The binder covers a largely helical surface of a DUF3037 domain-containing protein from Burkholderiales, where nonpolar side chains lie among polar ones and loops border the site. It is a 91-residue minibinder that meets this surface with three helices.

Target sequence: MTALPESSLRYDYAIVRVVPRVERGEFMNVGVIVLCGPANFLACSFEYNRDRLRALDPQLDMDMLDNSLNAFRSACVKGDNSNSRSLRNVFDFLVATRSAVLQVSPVHSGFSRQIDTVVESLMARFVRLP

Starting binder: SLEEAFERLKGLVRGMYLSSRRGDDEASREYTRRGIAEYKRINREAVTREYREEHGREPTEEEFERAARKKSSEFLRRLMEVFREVLEELR

Folding the sequences together gives this model.
């Protein structure tokens, strides 16, 4: 790997997945969660194609899925303006959560000079089809 | 009880935020770890209790997982309310 062109902030991220049956090892990526402590940045984004999800799991309760995703969104709202360190703790809770058909990937890291573009970049790379 | 368990969870989340504010990373990580464990325990107990009440027996692990899927958004919503409540207390 070549050196990055920008002097940049390290961020951590995880991919949010729909996993209908854990034992089958099948899943579809539906979102990302991103933490950058130095930038006081915790954000997420979710997007899925209903036809692809129905093909993966014909019996998936879409309302339940949307409610679970909305709960993740609400957790990514900054709540403690005096303490950006708490964002790491919220991130750790979110990535440890296993509920319904949702699971979270292992945590990965990256670097960015423009942290506000990272969510969209990861969505394009890991969640949206080309 | 379920409410007593959520009060314990709330206490752990409070400890998490307070230790984080004072810069005590070791304590903050410990409160977070304990909080995650407590949240998982609450979920399992609540799902198992409801299953027992409906079916008159303990669920298998597969039956537990299926039942847990049905309640997952409710538990996540409740967790988010715990975070919100603690932050309001500490404002």
């Amino acid at each position: 790997m070549t050196a990055l062109p920008e002097s940049s902030l390290r961020y951590d991220y995880a991919i949010v997945r729909v996993v209908p049956r854990v034992e089958r090892g099948e899943f579809m990526n539906v979102g990302v969660i991103v933490l950058c402590g130095p930038a006081n940045f915790l954000a997420c984004s979710f997007e899925y194609n209903r036809d692809r999800l129905r093909a993966l799991d014909p019996q998936l309760d879409m309302d339940m899925l949307d409610n679970s995703l909305n709960a993740f969104r609400s957790a990514c709202v900054k709540g403690d303006n005096s303490n950006s360190r708490s964002l790491r703790n919220v991130f750790d809770f979110l990535v440890a959560t296993r509920s319904a058909v949702l699971q979270v990937s292992p945590v990965h890291s990256g670097f960015s000079r423009q942290i506000d573009t990272v969510v969209e970049s990861l969505m394009a790379r890991f969640v949206r089809l080309p | 009880s379920l409410e007593e368990a959520f009060e314990r969870l709330k206490g752990l989340v409070r400890g998490m935020y307070l230790s984080s504010r004072r810069g005590d990373d070791e304590a903050s990580r410990e409160y977070t770890r304990r909080g995650i464990a407590e949240y998982k325990r609450i979920n399992r107990e609540a799902v198992t209790r409801e299953y027992r009440e409906e079916h008159g027996r303990e669920p298998t692990e597969e039956e537990f997982e299926r039942a847990a899927r049905k309640k997952s958004s409710e538990f996540l919503r409740r967790l988010m309310e715990v975070f919100r409540e603690v932050l309001e207390e500490l404002r």

All structures are computed, and each verdict on binding rests on a prediction of interface quality rather than a measurement. Every mutant is made from, and compared with, the best design so far, called the template.

## Tyr17Ile

Can isoleucine stand in for tyrosine in the binder's first helix? Predicted binding is reduced, and the starting design remains the template. Tyr17 rests against target Ser86, but the mutant cannot be placed reliably on the target, so its contacts are unknown. A short, branched side chain may be a poor substitute for a flat ring here.

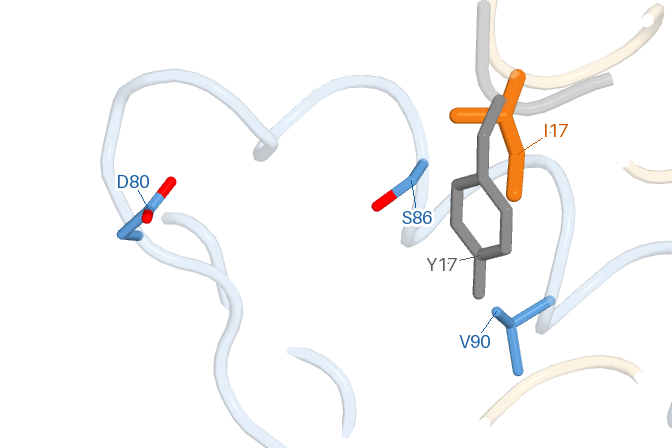
Tyr17Ile with target Asp80, Ser86 and Val90, showing the old side chain in gray, the new one in orange and target residues in blue. Dashes in these pictures mark polar contacts in a single prediction; only those that persist from model to model count as bonds in the text.

## Met80Ala

What happens when Met80, in the third helix, is cut back to alanine? The result is a large predicted gain, and this mutant becomes the template. Methionine touches target Ala75, while alanine meets both Ser74 and Ala75. Binder Phe83 now reaches Ala75 too, and binder Val13 gains a contact with target Phe93 as binder Thr32 loses its own. The smaller side chain probably lets the helix settle more snugly.

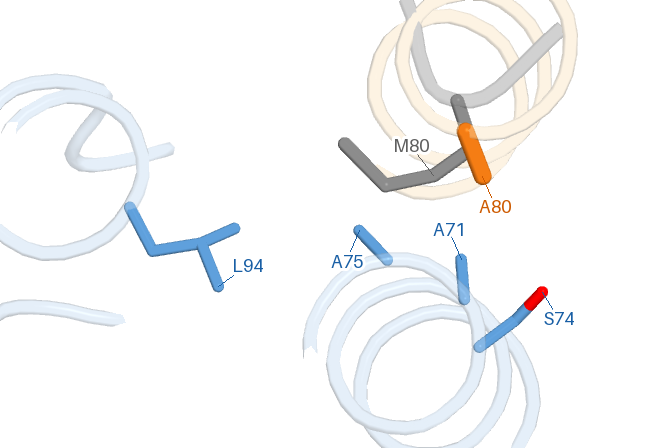
Met80Ala with target Ala71, Ser74, Ala75 and Leu94.

## Leu9Met

Does a more flexible side chain matter at position 9 of the first helix? Predicted binding is unchanged, and leucine stays. Leu9 only grazes target Phe93, and methionine finds no lasting partner. Elsewhere, binder Ser72 gains a hydrogen bond to target Ser99, while binder Ser28 loses one to target Asn89.

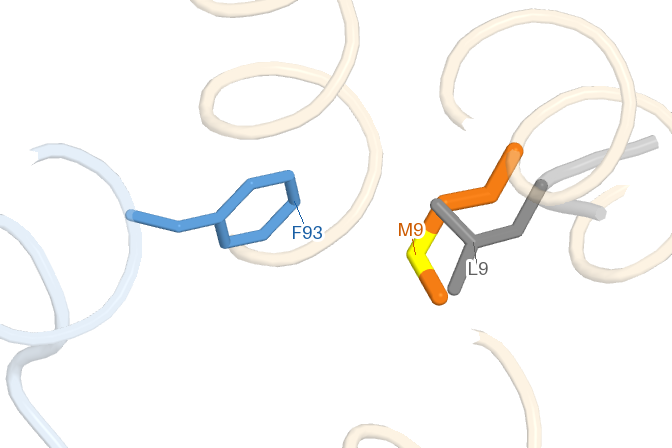
Leu9Met with target Phe93.

## Ser20Asp

How does a negative charge fare at position 20 of the first helix? Ser20Asp is predicted to be deleterious and is dropped. Serine hydrogen-bonds to target Asn83 and the backbone of Ser86. Aspartate still bonds to both residues and touches target Arg85, but the binder shifts, and its Arg21 loses a salt bridge to target Asp80. The larger, charged group seems to fit only at a cost to its surroundings.

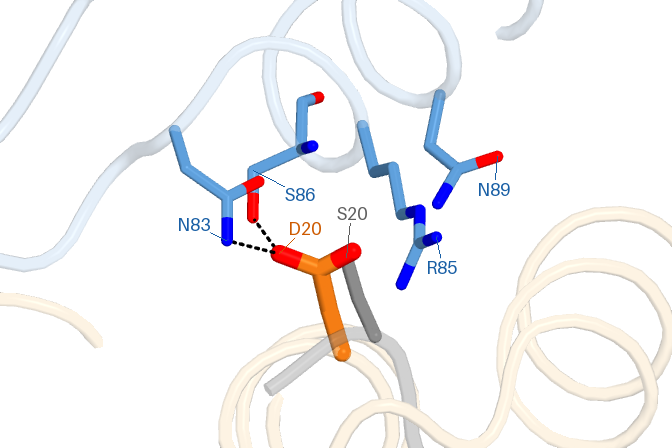
Ser20Asp with target Asn83, Arg85, Ser86 and Asn89.

## Arg69Asn

What follows if Arg69, in the third helix, becomes a short amide? The mutation is predicted to be neutral, so arginine remains. Arginine hydrogen-bonds to the target backbone at Val19 and Pro20, whereas asparagine bonds to the backbone at Ala100 and Val101. Binder Ser72 also gains a bond to target Ser99. One set of loop contacts apparently substitutes for another.

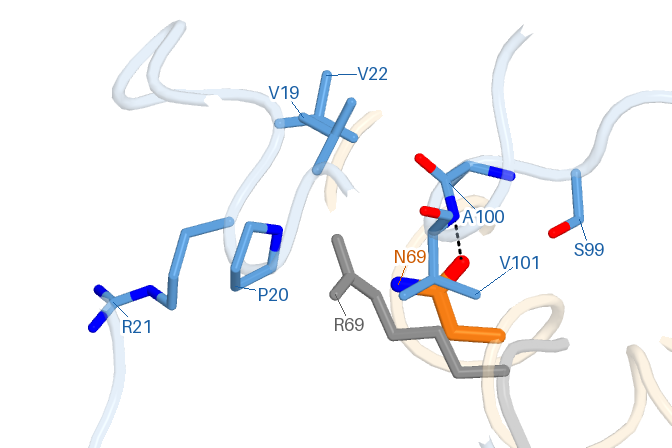
Arg69Asn with target Val19, Pro20, Ala100 and Val101.

## Phe83Trp

How does the target respond to a larger ring at position 83 of the third helix? Phe83Trp brings a large predicted loss, and phenylalanine is kept. Phe83 lies against target Ala75, Lys78 and Phe93. Tryptophan trades Lys78 for Val90 and Leu94, but binder Ala80 loses touch with target Ser74 and Ala75. The bulkier ring may prop the helix away from the surface.

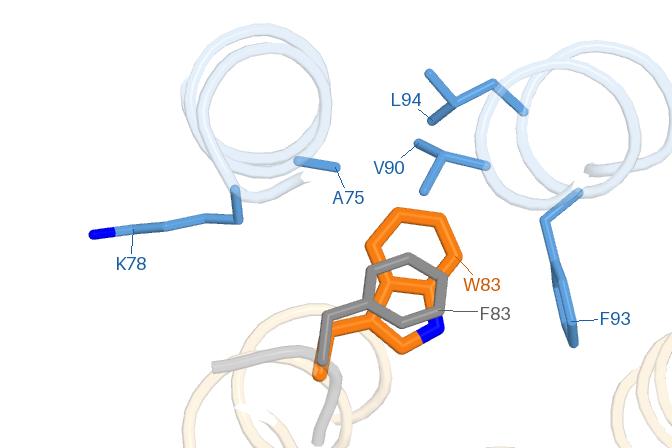
Phe83Trp with target Ala75, Lys78, Val90, Phe93 and Leu94.

## Lys70Arg

Does it matter which basic residue occupies position 70 of the third helix? There is no predicted gain or loss, and the template stands. Lysine brushes target Met64, and arginine makes fuller contact with it. Around target Phe93, binder Tyr39 moves in while binder Val13 and Met16 lose contact, so the changes may cancel.

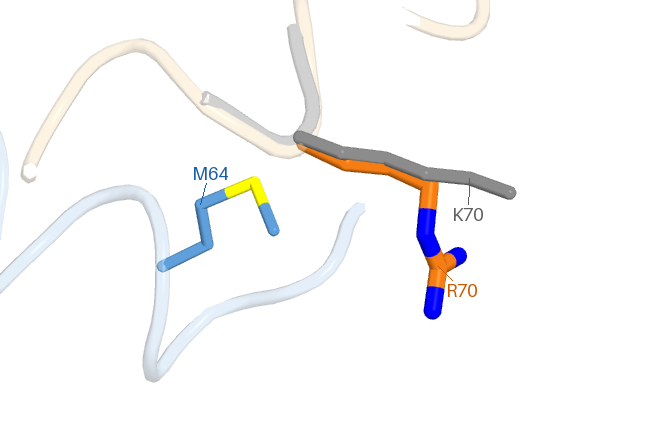
Lys70Arg with target Met64.

## Tyr17Phe

What is the effect of removing the hydroxyl from Tyr17? Predicted binding is improved, and the mutant is the new template. In the outgoing template, tyrosine hydrogen-bonds to the backbone of target Lys78 and touches Asp80 and Ser86. Phenylalanine instead lies against Ser86, Asn89 and Val90, although binder Ser20 gives up its bonds to target Asn83 and Ser86. Freed of its hydroxyl, the ring probably sits better on the target helix. Together with the isoleucine result, this suggests that the ring is the useful part.

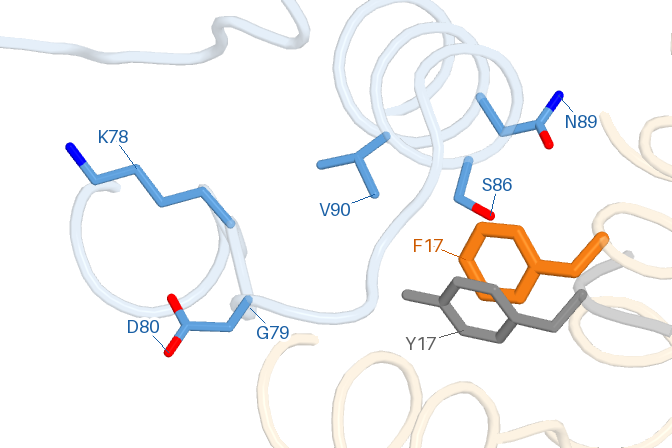
Tyr17Phe with target Lys78, Asp80, Ser86, Asn89 and Val90.

## Ala80Ile

How does a branched hydrophobic residue compare with alanine at position 80? The mutant is a poorer predicted binder, so alanine stays. Both side chains touch target Ser74 and Ala75, but with isoleucine, binder Phe83 loses its contact with target Val77. As with methionine, the added bulk appears to hinder a close approach.

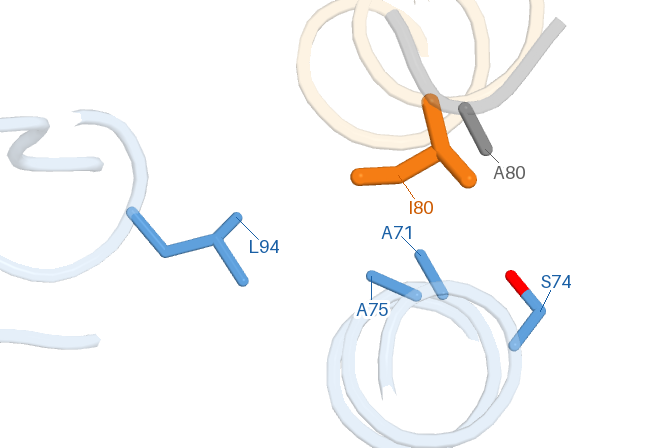
Ala80Ile with target Ala71, Ser74, Ala75 and Leu94.

## Lys70Ile

What if position 70 is made hydrophobic? Lys70Ile leaves predicted binding unchanged and is not adopted. Isoleucine, like lysine, only skims target Met64, so its nonpolar surface probably remains mostly unburied.

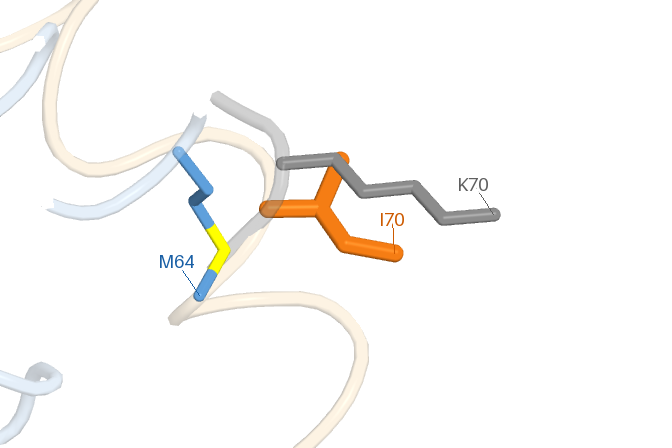
Lys70Ile with target Met64.

## Lys40Glu

What does reversing the charge at position 40 of the second helix do? It gives a predicted gain, and the mutation joins the template. Lys40 sits close to the positive charge of target Arg98. Glutamate removes that pairing and hydrogen-bonds to the backbone of Arg98. Binder Thr32 also regains target Phe93, and binder Phe83 reaches target Leu94. Relief of repulsion and the new bond are both plausible contributors.

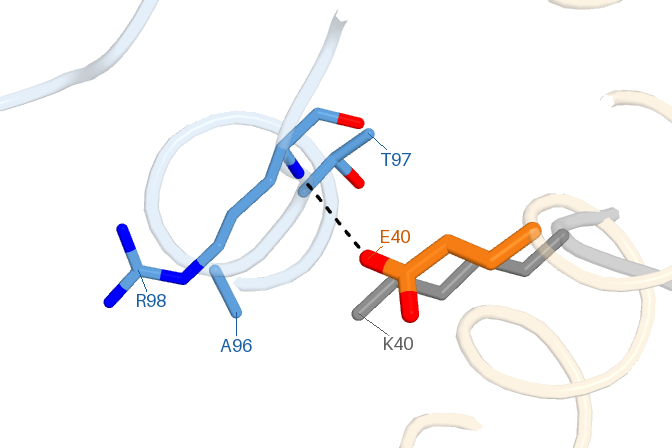
Lys40Glu with target Ala96, Thr97 and Arg98.

## Arg77Ser

How much does the length of Arg77, in the third helix, matter? Shortening it is predicted to be neutral, and arginine is retained. Arginine leans on target Ala71, which serine hardly reaches. That contact seems to contribute little.

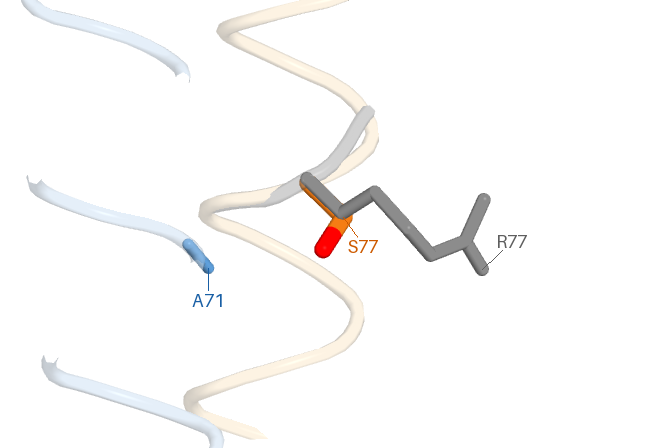
Arg77Ser with target Ala71.

## Ser20Trp

What does a large aromatic residue do at position 20? Predicted binding is sharply reduced, and serine stays. In this template, Ser20 hydrogen-bonds to target Asn89 and, through its own backbone, to target Arg85. Tryptophan touches both but bonds to neither, and binder Glu40 loses its bond to target Arg98. With aspartate also disfavored, this site appears to suit a small, uncharged polar group.

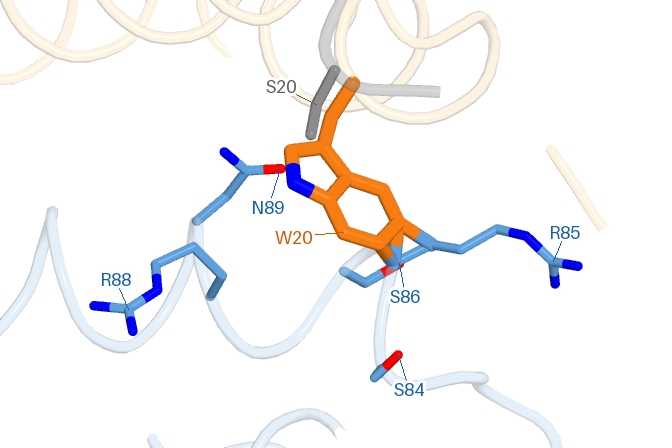
Ser20Trp with target Arg85, Ser86 and Asn89.

## Lys70Asn

How does a short polar residue serve at position 70? Predicted binding holds level, and the template keeps lysine. Asparagine lacks even lysine's faint contact with target Met64. Since arginine and isoleucine also make no difference, the position looks peripheral.

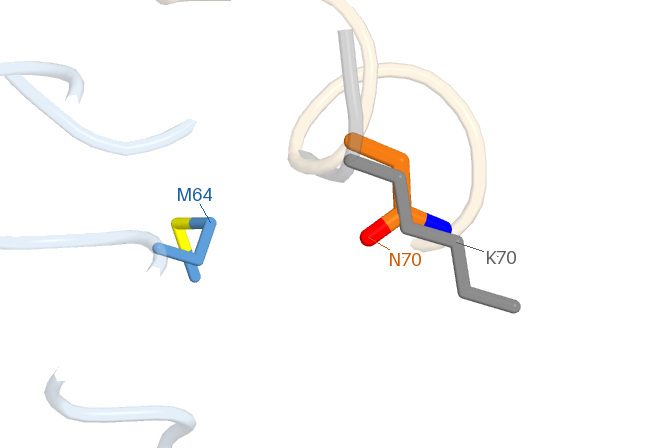
Lys70Asn with target Met64.

## Leu76Ile

Does the branching of Leu76, in the third helix, matter? The swap is predicted to be neutral and is not carried forward. Both isomers nestle against target Ala71 and Phe72, suggesting that this patch accepts either shape. Binder Glu62 is no longer close to the like charge of target Glu23, with no evident benefit.

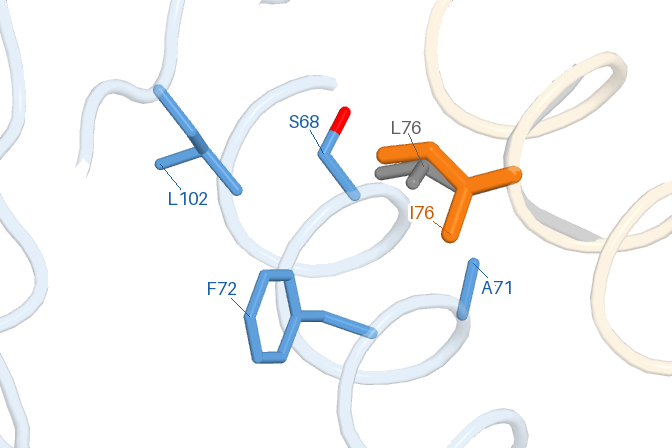
Leu76Ile with target Ser68, Ala71 and Phe72.

## Arg69Glu

What comes of reversing the charge at position 69? Predicted binding is again unchanged, so arginine remains. Arg69 bonds to the backbone of target Pro20 and touches Met64, Ala100 and Val101, whereas glutamate keeps only Ala100. Binder Arg66 takes over the Pro20 bond, and the backbone of binder Ser73 bonds to target Ser68, which may compensate.

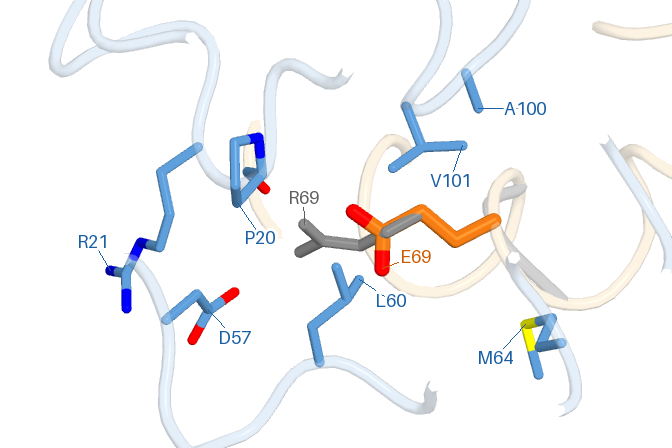
Arg69Glu with target Pro20, Met64, Ala100 and Val101.

## What the predictions favor

The best design is Tyr17Phe/Lys40Glu/Met80Ala, a large predicted gain over the start, with a confidently modelled interface.

Final binder: SLEEAFERLKGLVRGMFLSSRRGDDEASREYTRRGIAEYERINREAVTREYREEHGREPTEEEFERAARKKSSEFLRRLAEVFREVLEELR

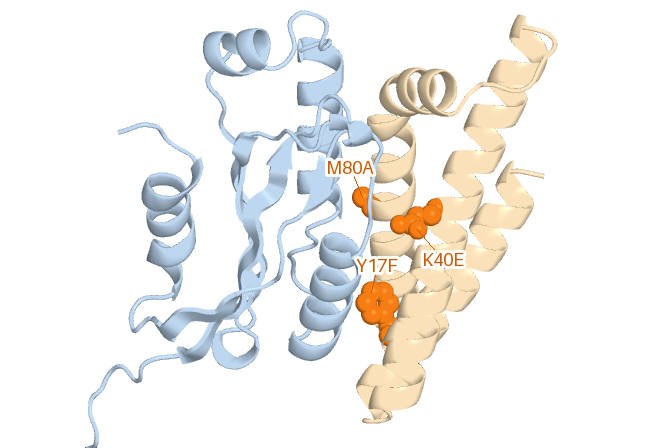
The final complex, with the target in pale blue, the binder in pale orange and the side chains that differ from the start as orange spheres.

The predictions favor a close, mainly hydrophobic fit. Binder Met16, Thr32, Ile36, Leu79 and Phe83 surround target Phe93, though only Phe83 among them is tested. Phenylalanine is preferred at position 83, facing target Ala75, Val90, Phe93 and Leu94, and at position 17, facing Ser86, Asn89 and Val90. Position 80 does best with alanine against target Ser74 and Ala75, while position 76 takes leucine or isoleucine against Ala71 and Phe72.

Among polar contacts, the predictions favor a small serine at position 20, beside target Arg85 and Asn89, and glutamate at position 40, beside target Arg98. Binder positions 9, 69, 70 and 77 tolerate the substitutions tried.

The choices to avoid are extra bulk at binder positions 20, 80 and 83, aspartate at 20, isoleucine at 17, and a lysine facing target Arg98.